Scientist: The target is the bacterial phosphohistidine phosphatase SixA: MKVYLVRHGEAASSNENPQRPLTHTGRKDTEKVAEFIGRLCLKVTAIEHSGKLRAQQTADILGASVELEEGVAKADGLTPNDDVEPWIRELSRAERDLMLVGHLPFLGRLASALLTGSQDPTIANFNPSTVLCLERTDEGAWYISWLLSPELLPST

The starting minibinder is: SKEAEKKALERLIESLERAIKEEKIIFGNELKLPSGKEYRGLVNEDGTLIYEFEDAKKKAEELIKEFKEELKKLN

In silico complex, binder last:
């Protein structure tokens, strides 16, 4: 079972636009990541996002590049400061692959909790438009499958 | 803490060893330990991804060796 943890692309400041949509750079970086991921032929049951515009826009761009069984939807509990425990429980019992689009510090805390049992900041840097693939074994242990950010990819 | 650092190193070693065994490419970003120590992931000198499995495997083996040495320092 795999989960893809995604930090939304670069977004406008609230001073520039209160809804904080993706910037031109944020959209372009997310599209670059989406193009690469499209070559991996990922299959996910759903892409779920926090409901923040920047997360929804990121989810929509990535959703065009993966095989989705159910589609893109808002889910509760993915905002920056939400408690990670409900998602730890959900992911521990999940039998289908999911992509979650959210924010720091939540994603960092969730990833650390799955990998080490502690929410302390560890292991992976989530730059904007970063995707972390974690895999759960049959024994319930979590491993890093891969980590991808737009700076690892050639400019287009 | 020393315990958080040990857990992170152990999990990273296990992730890399699994990737080699399963013949998967781990696309790398920078890896950061709880101590703040940073390592380059499975990337070329210029920071781009390593696409070939055998080249990525060589880098993974180098990282595993390095992480095992760090783990020994914590025991």
């Amino acid at each position: 079972m795999k989960v893809y943890l995604v930090r939304h692309g670069e977004a406008a400041s609230s001073n520039e636009n209160p809804q904080r949509p993706l910037t031109h750079t944020g959209r372009k970086d997310t599209e670059k990541v989406a193009e690469f991921i499209g070559r991996l032929c990922l299959k996910v049951t759903a892409i779920e996002h926090s409901g923040k515009l920047r997360a929804q826009q990121t989810a929509d761009i990535l959703g065009a590049s993966v095989e989705l069984e159910e589609g893109v939807a808002k889910a509760d509990g993915l905002t920056p400061n939400d408690d990670v425990e409900p998602w730890i429980r959900e992911l521990s019992r999940a039998e289908r692959d999911l992509m979650l689009v959210g924010h720091l510090p939540f994603l960092g805390r969730l990833a650390s909790a799955l990998l080490t049992g502690s929410q302390d900041p560890t292991i992976a840097n989530f730059n904007p438009s970063t995707v972390l693939c974690l895999e759960r074994t049959d024994e319930g242990a979590w491993y890093i499958s891969w980590l991808l950010s737009p700076e690892l990819l050639p400019s287009t | 803490s020393k315990e958080a650092e040990k857990k992170a190193l152990e999990r990273l070693i296990e992730s890399l060893e699994r990737a080699i065994k399963e013949e998967k490419i781990i696309f790398g970003n920078e890896l950061k330990l709880p101590s703040g120590k940073e390592y380059r992931g499975l990337v070329n000198e210029d920071g781009t991804l390593i696409y070939e499995f055998e080249d990525a495997k060589k880098k993974a083996e180098e990282l595993i060796k390095e992480f095992k040495e760090e783990l020994k320092k914590l025991n």

Colleague: None of these binders has been made or assayed, so all structures and outcomes are predictions.

Scientist: The first round changes the binder's E to L at position 14 and G to I at position 28. What happens?

Colleague: It ties with the start in silico, so the start stays. On the first helix, L14 rests against target Y143 as the glutamate did. In a loop, I28 meets target L147, which glycine only grazed, but the added contact brings no predicted gain.

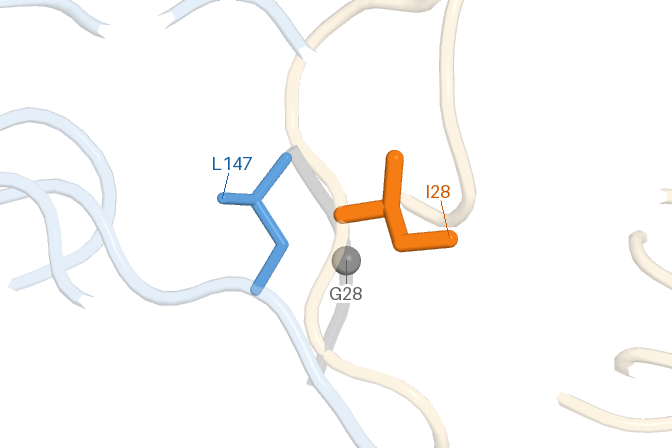
G to I at position 28 beside target L147, with the old side chain gray, the new one orange and target residues blue. Here and below, any dashes link polar atoms that lie close in one sampled model; the text follows the consensus of the predictions, so the two can differ.

Scientist: What about K to Q at position 24 and L to W at position 49?

Colleague: That underperforms badly in silico, with no reliable placement on the target. Both are loop positions. K24 sat near the like-charged target K2, while L49 lay against target F36 and L152 and made a backbone hydrogen bond with L152. Tryptophan may be too bulky there.

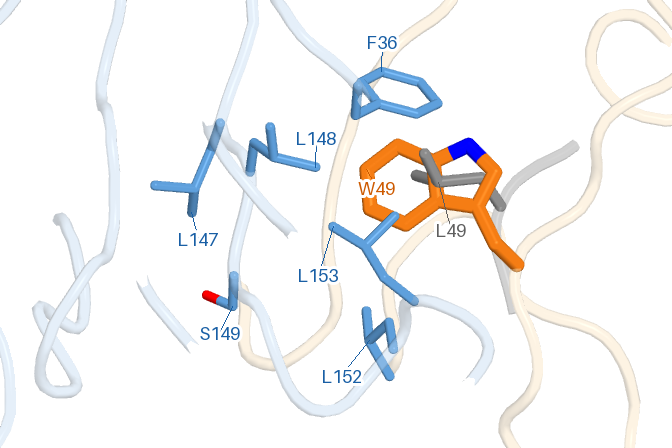
L to W at position 49, near target F36, L152 and L153.

Scientist: Next come F to A at position 27, N to L at position 29, E to F at position 30 and L to P at position 49.

Colleague: These loop substitutions underperform in silico, leaving the binding mode uncertain. F27 and E30 only brushed the target, but N29 hydrogen-bonded to target S149 and the N125 backbone. Leucine's side chain cannot do that, and proline lacks a backbone NH, so either could contribute.

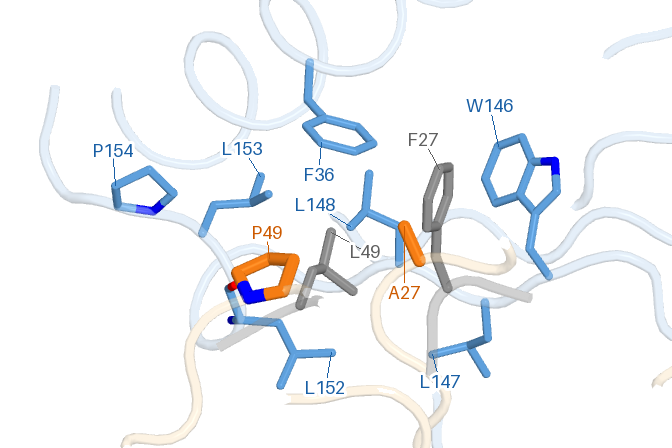
L to P at position 49 and F to A at position 27, with target F36, L147 and L152.

Scientist: And S to V at position 15 with K to M at position 32?

Colleague: The pair underperforms by a wide margin in silico and has no dependable pose. Helical S15 hydrogen-bonded to the backbone of target I144, and valine has no hydroxyl to offer. K32, on the first strand, bonded to target I123 through its backbone, which methionine could in principle preserve.

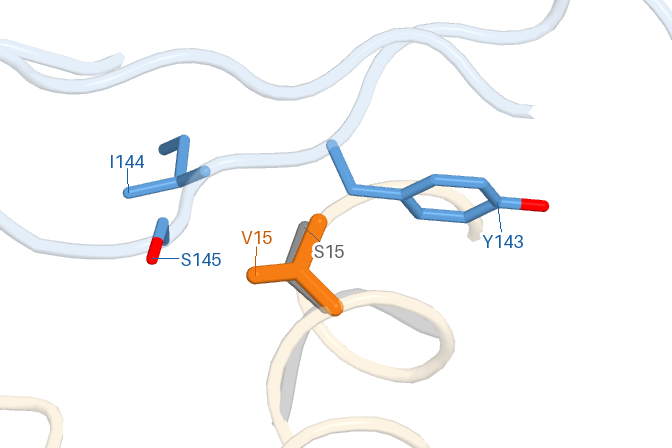
S to V at position 15, laid onto the earlier design's pose, beside target Y143, I144 and S145.

Scientist: How about E to K at position 14, K to Q at position 24, G to M at position 28 and P to H at position 34?

Colleague: In silico, it comes out level with the start. K14 still meets target Y143, loop residue H34 replaces proline against target T122, and Q24 and M28 only skim the surface. Since Q24 is tolerated here, W49 looks the likelier problem in round two.

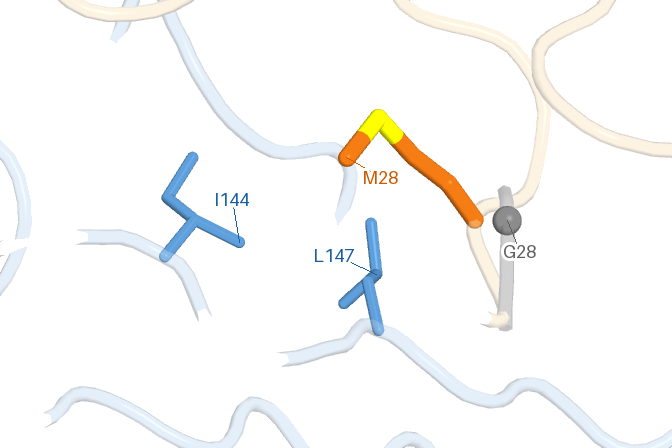
G to M at position 28, near target I144 and L147.

Scientist: What do K to Y at position 7 and L to M at position 49 do?

Colleague: They underperform in silico, and the placement becomes unclear. Helical K7 lay against target T116. Methionine keeps position 49 hydrophobic but lacks leucine's branched shape, which may matter beside target F36. The two effects cannot be separated.

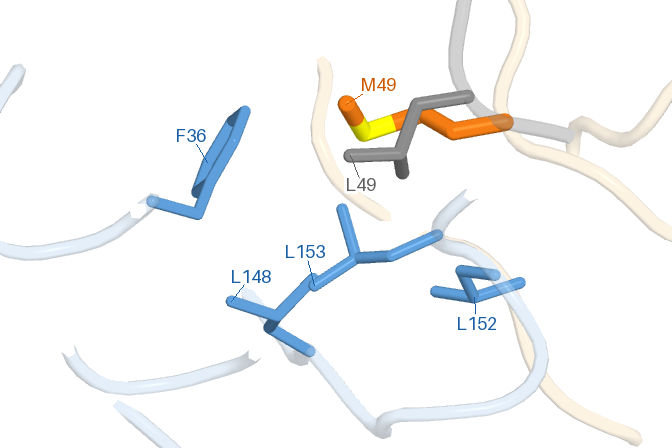
L to M at position 49, among target F36, L148, L152 and L153.

Scientist: Now take A to W at position 8, S to W at position 15, F to L at position 27 and Y to L at position 51.

Colleague: This set underperforms in silico, with no trustworthy pose. Helical A8 and S15 sat against target I123 and I144, where tryptophans may not fit. Both loop substitutions remove rings, including that of Y51, which touched target F36.

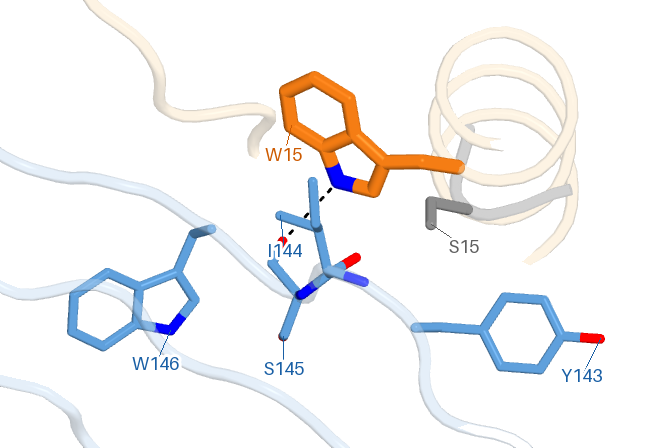
S to W at position 15, by target Y143, I144 and W146.

Scientist: What follows from L to A at position 12 and F to Y at position 27?

Colleague: The variant underperforms in silico and does not settle convincingly on the target. Helical L12 only grazed target I123 and I144, as F27 did target L147, so those light contacts don't explain the result.

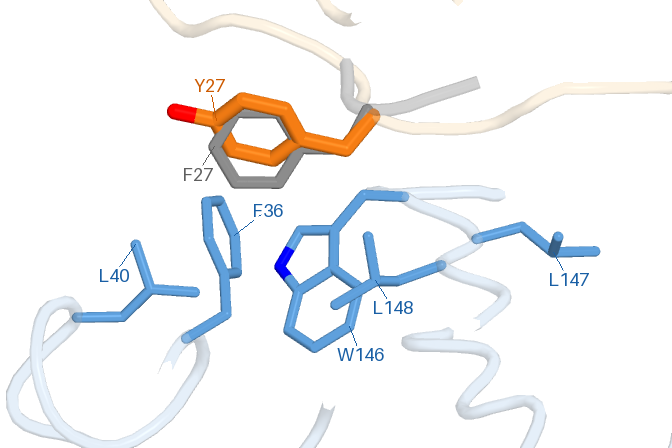
F to Y at position 27, near target F36, L40, W146 and L147.

Scientist: And K to S at position 7 with L to K at position 49?

Colleague: It underperforms severely in silico, without a credible pose. Serine shortens the side chain that reached target T116. Lysine would bring a charge to hydrophobic target F36 and L152, plausibly the larger cost.

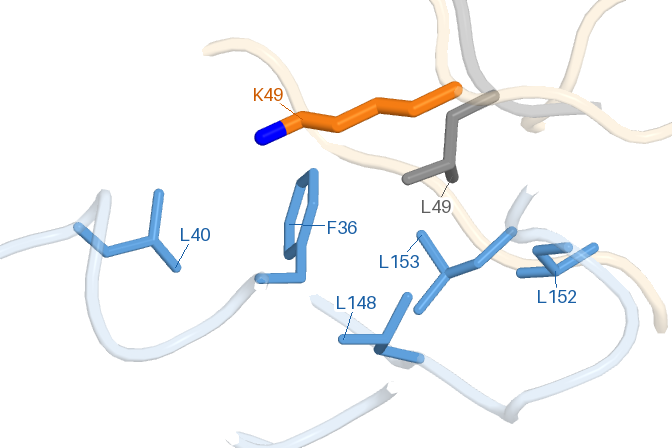
L to K at position 49, laid onto the earlier design's pose, near target F36 and L152.

Scientist: This round has R to Y at position 18, I to L at position 25, F to L at position 27 and K to D at position 32.

Colleague: It underperforms the start in silico. Helical R18 had a salt bridge to target E135 and leaned on target Y143, whereas Y18 hydrogen-bonds and packs with E135. Loop residue L25 makes no lasting contact, L27 meets target L147, and D32 adds a hydrogen bond to target N125. L49 stops packing against target L152, and such losses may outweigh the additions.

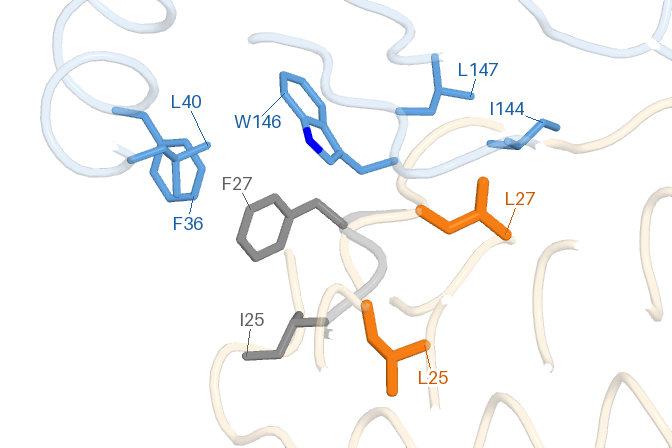
F to L at position 27 and I to L at position 25, with target F36, W146 and L147.

Scientist: How do F to W at position 27 and P to Y at position 34 fare?

Colleague: They leave the design about unchanged in silico. W27 reaches target F36, L40 and W146, and Y34 touches target D120 as well as T122. Both larger rings find room, yet the extra contact yields no predicted advantage.

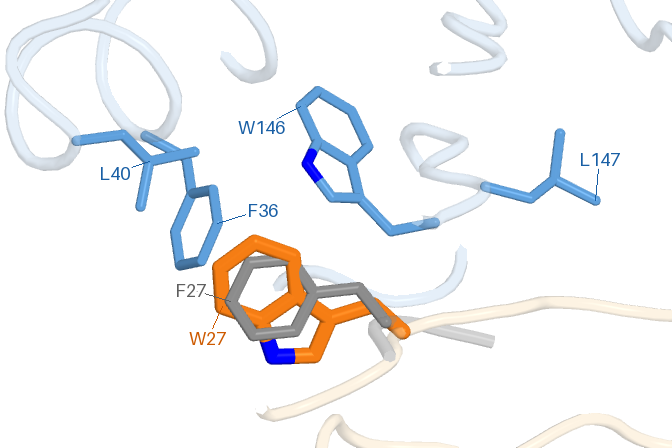
F to W at position 27, beside target F36, L40 and W146.

Scientist: What about K to N at position 32 and L to I at position 49?

Colleague: This also matches the start in silico, so nothing has carried forward yet. N32 retains the backbone bond to target I123 and adds a hydrogen bond to target N125. I49 loses the backbone bond to target L152 but still packs against it and F36, suggesting that a branched hydrophobic residue suits this spot.

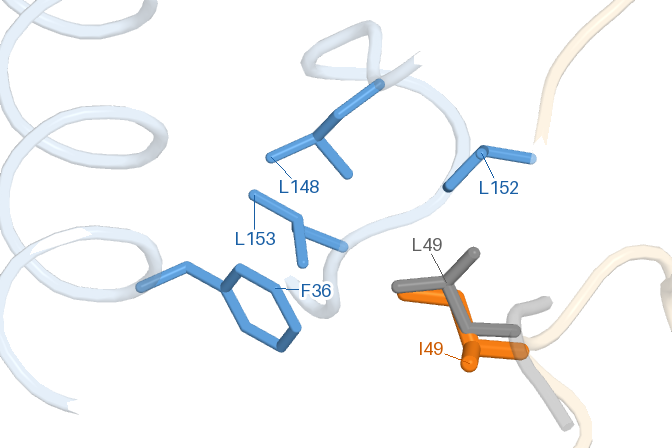
L to I at position 49, beside target F36 and L152.

Scientist: Next are K to M at position 24, I to Y at position 26, E to N at position 30 and G to F at position 47.

Colleague: Together these loop substitutions outperform the start in silico, giving the best design so far. M24 removes the charge near target K2 and lies on target W146. I26 touched W146, whereas Y26 meets target F36 and forms a backbone hydrogen bond with target L147. N30 stays peripheral, and F47 reaches target E151 and L152. Covering the aromatic patch may help, but no single substitution can take the credit.

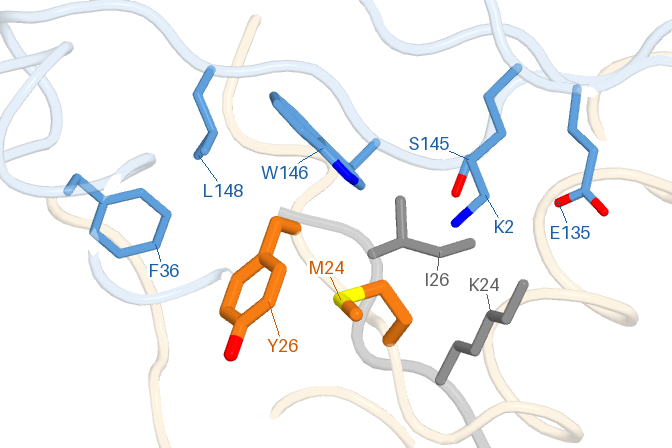
I to Y at position 26 and K to M at position 24, with target K2, F36 and W146.

Scientist: On that design, what about A to L at position 8, F to L at position 27, N to Q at position 30 and K to S at position 32?

Colleague: It underperforms in silico and is set aside. L8 gains packing on target T116 and I123, and the Q30 backbone bonds to target N125. However, F27 had settled against target I144 and S145, and leucine loses that fit. S32 drops the backbone bond to target I123, and M24 leaves target W146. Those losses may dominate.

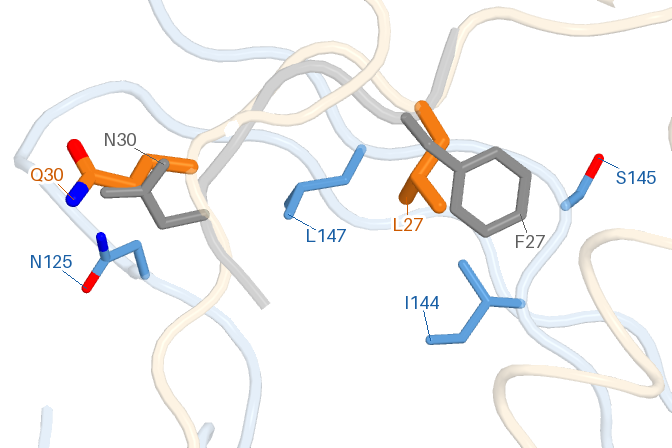
F to L at position 27 and N to Q at position 30, near target N125, I144 and S145.

Scientist: And L to Y at position 12 with F to G at position 47?

Colleague: This outperforms the best design so far by a large margin in silico and replaces it. L12 packed on target I123, while Y12 hydrogen-bonds to that residue's backbone and packs on target I144. Tyrosine's ring and hydroxyl may suit a hydrophobic surface with accessible backbone. Restoring glycine gives up most contact with target E151 and L152, so F47 appears dispensable, though the pair shares the credit.

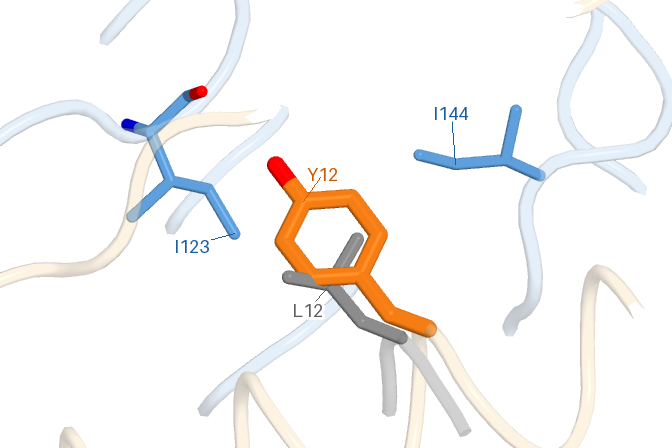
L to Y at position 12, beside target I123 and I144.

Scientist: Then there are A to M at position 8, E to K at position 10, Y to F at position 39 and Y to F at position 51.

Colleague: The combination outperforms in silico and becomes the best design so far. Alanine scarcely reached the target, but flexible M8 spreads across target L115, T116 and I123. F51 keeps target F36 and L153 and adds P154, while M24 is back on target W146. Helical K10 and second-strand F39 make no sustained contact. Fuller hydrophobic packing is a plausible explanation.

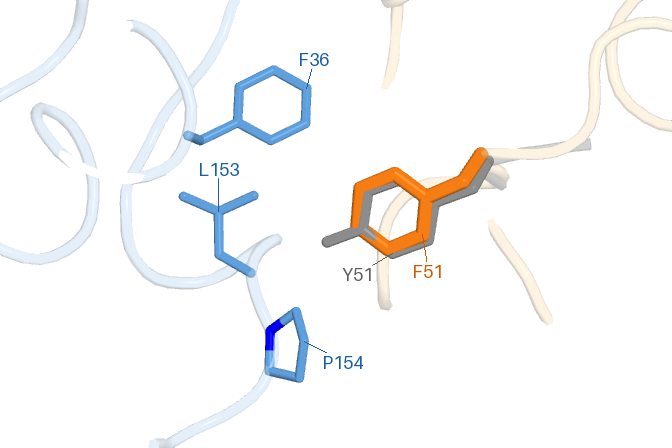
Y to F at position 51, with target F36, L153 and P154.

Scientist: What happens with R to Y at position 18, Y to I at position 26, F to A at position 27 and N to L at position 29?

Colleague: It underperforms heavily in silico, and its placement is unresolved. R18 leaned on target Y143, Y26 covered target F36 and W146, F27 lay along target I144 to W146, and N29 hydrogen-bonded to target S149. Losing the rings and the amide together probably undermines the loop's fit.

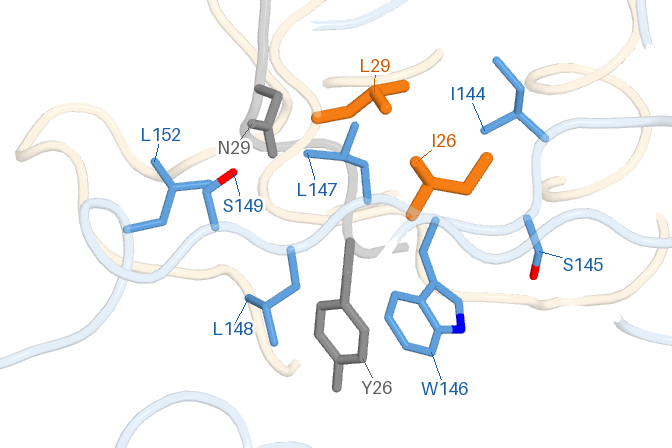
N to L at position 29 and Y to I at position 26, near target W146, L147 and S149.

Scientist: How about Y to E at position 12, M to S at position 24, L to F at position 33 and P to T at position 34?

Colleague: In silico this underperforms sharply, with no firm pose. Y12 packed on target I144, M24 on target W146, and P34 on target P121 and I123. Their polar replacements probably suit those surfaces poorly. Strand residue L33 only brushed target I123, so its role is unclear.

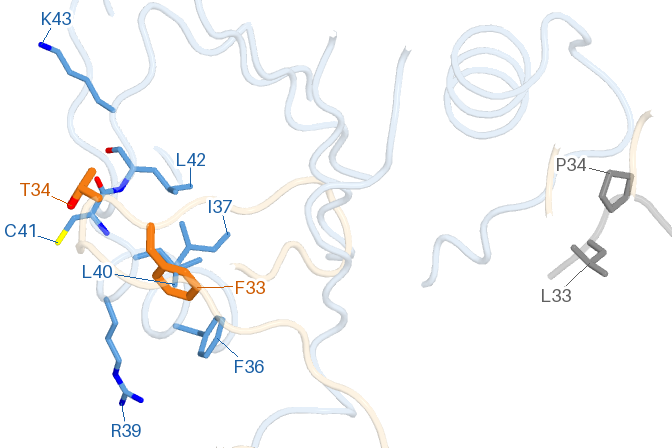
L to F at position 33 and P to T at position 34, laid onto the earlier design's pose, with target F36, R39 and L40.

Scientist: And E to M at position 22, Y to N at position 26, N to Y at position 29 and T to V at position 48?

Colleague: That greatly underperforms in silico and has no reliable binding mode. Methionine removes a helical charge near the like-charged target E135, and loop residue T48 hardly touched target L152. Likelier causes are losing the Y26 ring from target F36 and W146 and crowding the N29 site by target L147 and S149.

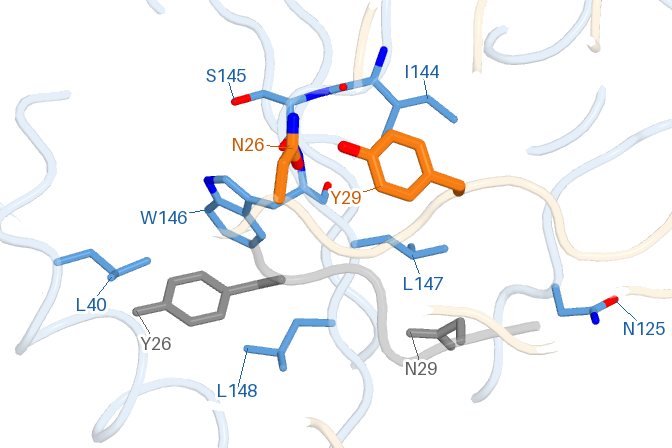
Y to N at position 26 and N to Y at position 29, laid onto the earlier design's pose, near target W146 and L147.

Scientist: Which design is best overall?

Colleague: The one from round sixteen, which far outperforms the start in silico and has a confidently predicted interface. It carries the substitutions of rounds thirteen, fifteen and sixteen, with position 47 back to glycine: SKEAEKKMLKRYIESLERAIKEEMIYFGNNLKLPSGKEFRGLVNEDGTLIFEFEDAKKKAEELIKEFKEELKKLN

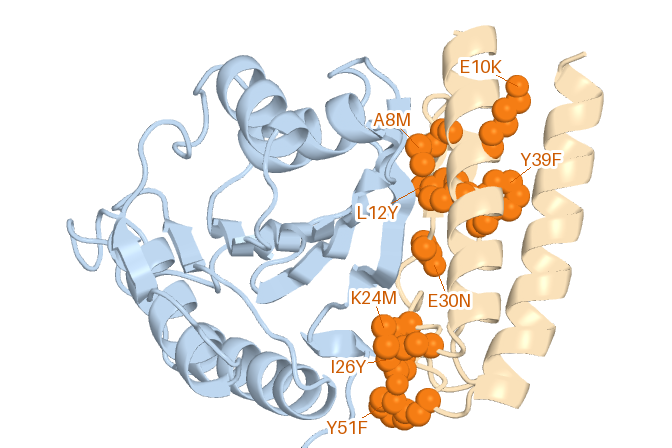
The final complex, with the target pale blue, the binder pale orange and side chains that differ from the start as orange spheres.

Scientist: So what does this target want from a binder?

Colleague: The predictions favor hydrophobic coverage combined with hydrogen bonds to the target's backbone. On the binder's helix, that means flexible M8 over target L115, T116 and I123, aromatic Y12 and small polar S15 at target I144, and K7 and R11 bonding to the backbone of target T116 and L115.

In the loops, they favor hydrophobic M24 and aromatic Y26 and F27 around target W146, with polar N29 at target S149. Target F36 is covered by Y26, a branched hydrophobic residue at binder position 49, and F51.

They argue against bulk at binder position 15, charge or a large ring at 49, and stripping side-chain packing or hydrogen bonds from 12, 26, 27 and 29. Extra contact at 28 or 47 appears unnecessary. Because the substitutions came in groups, each individual preference remains an inference.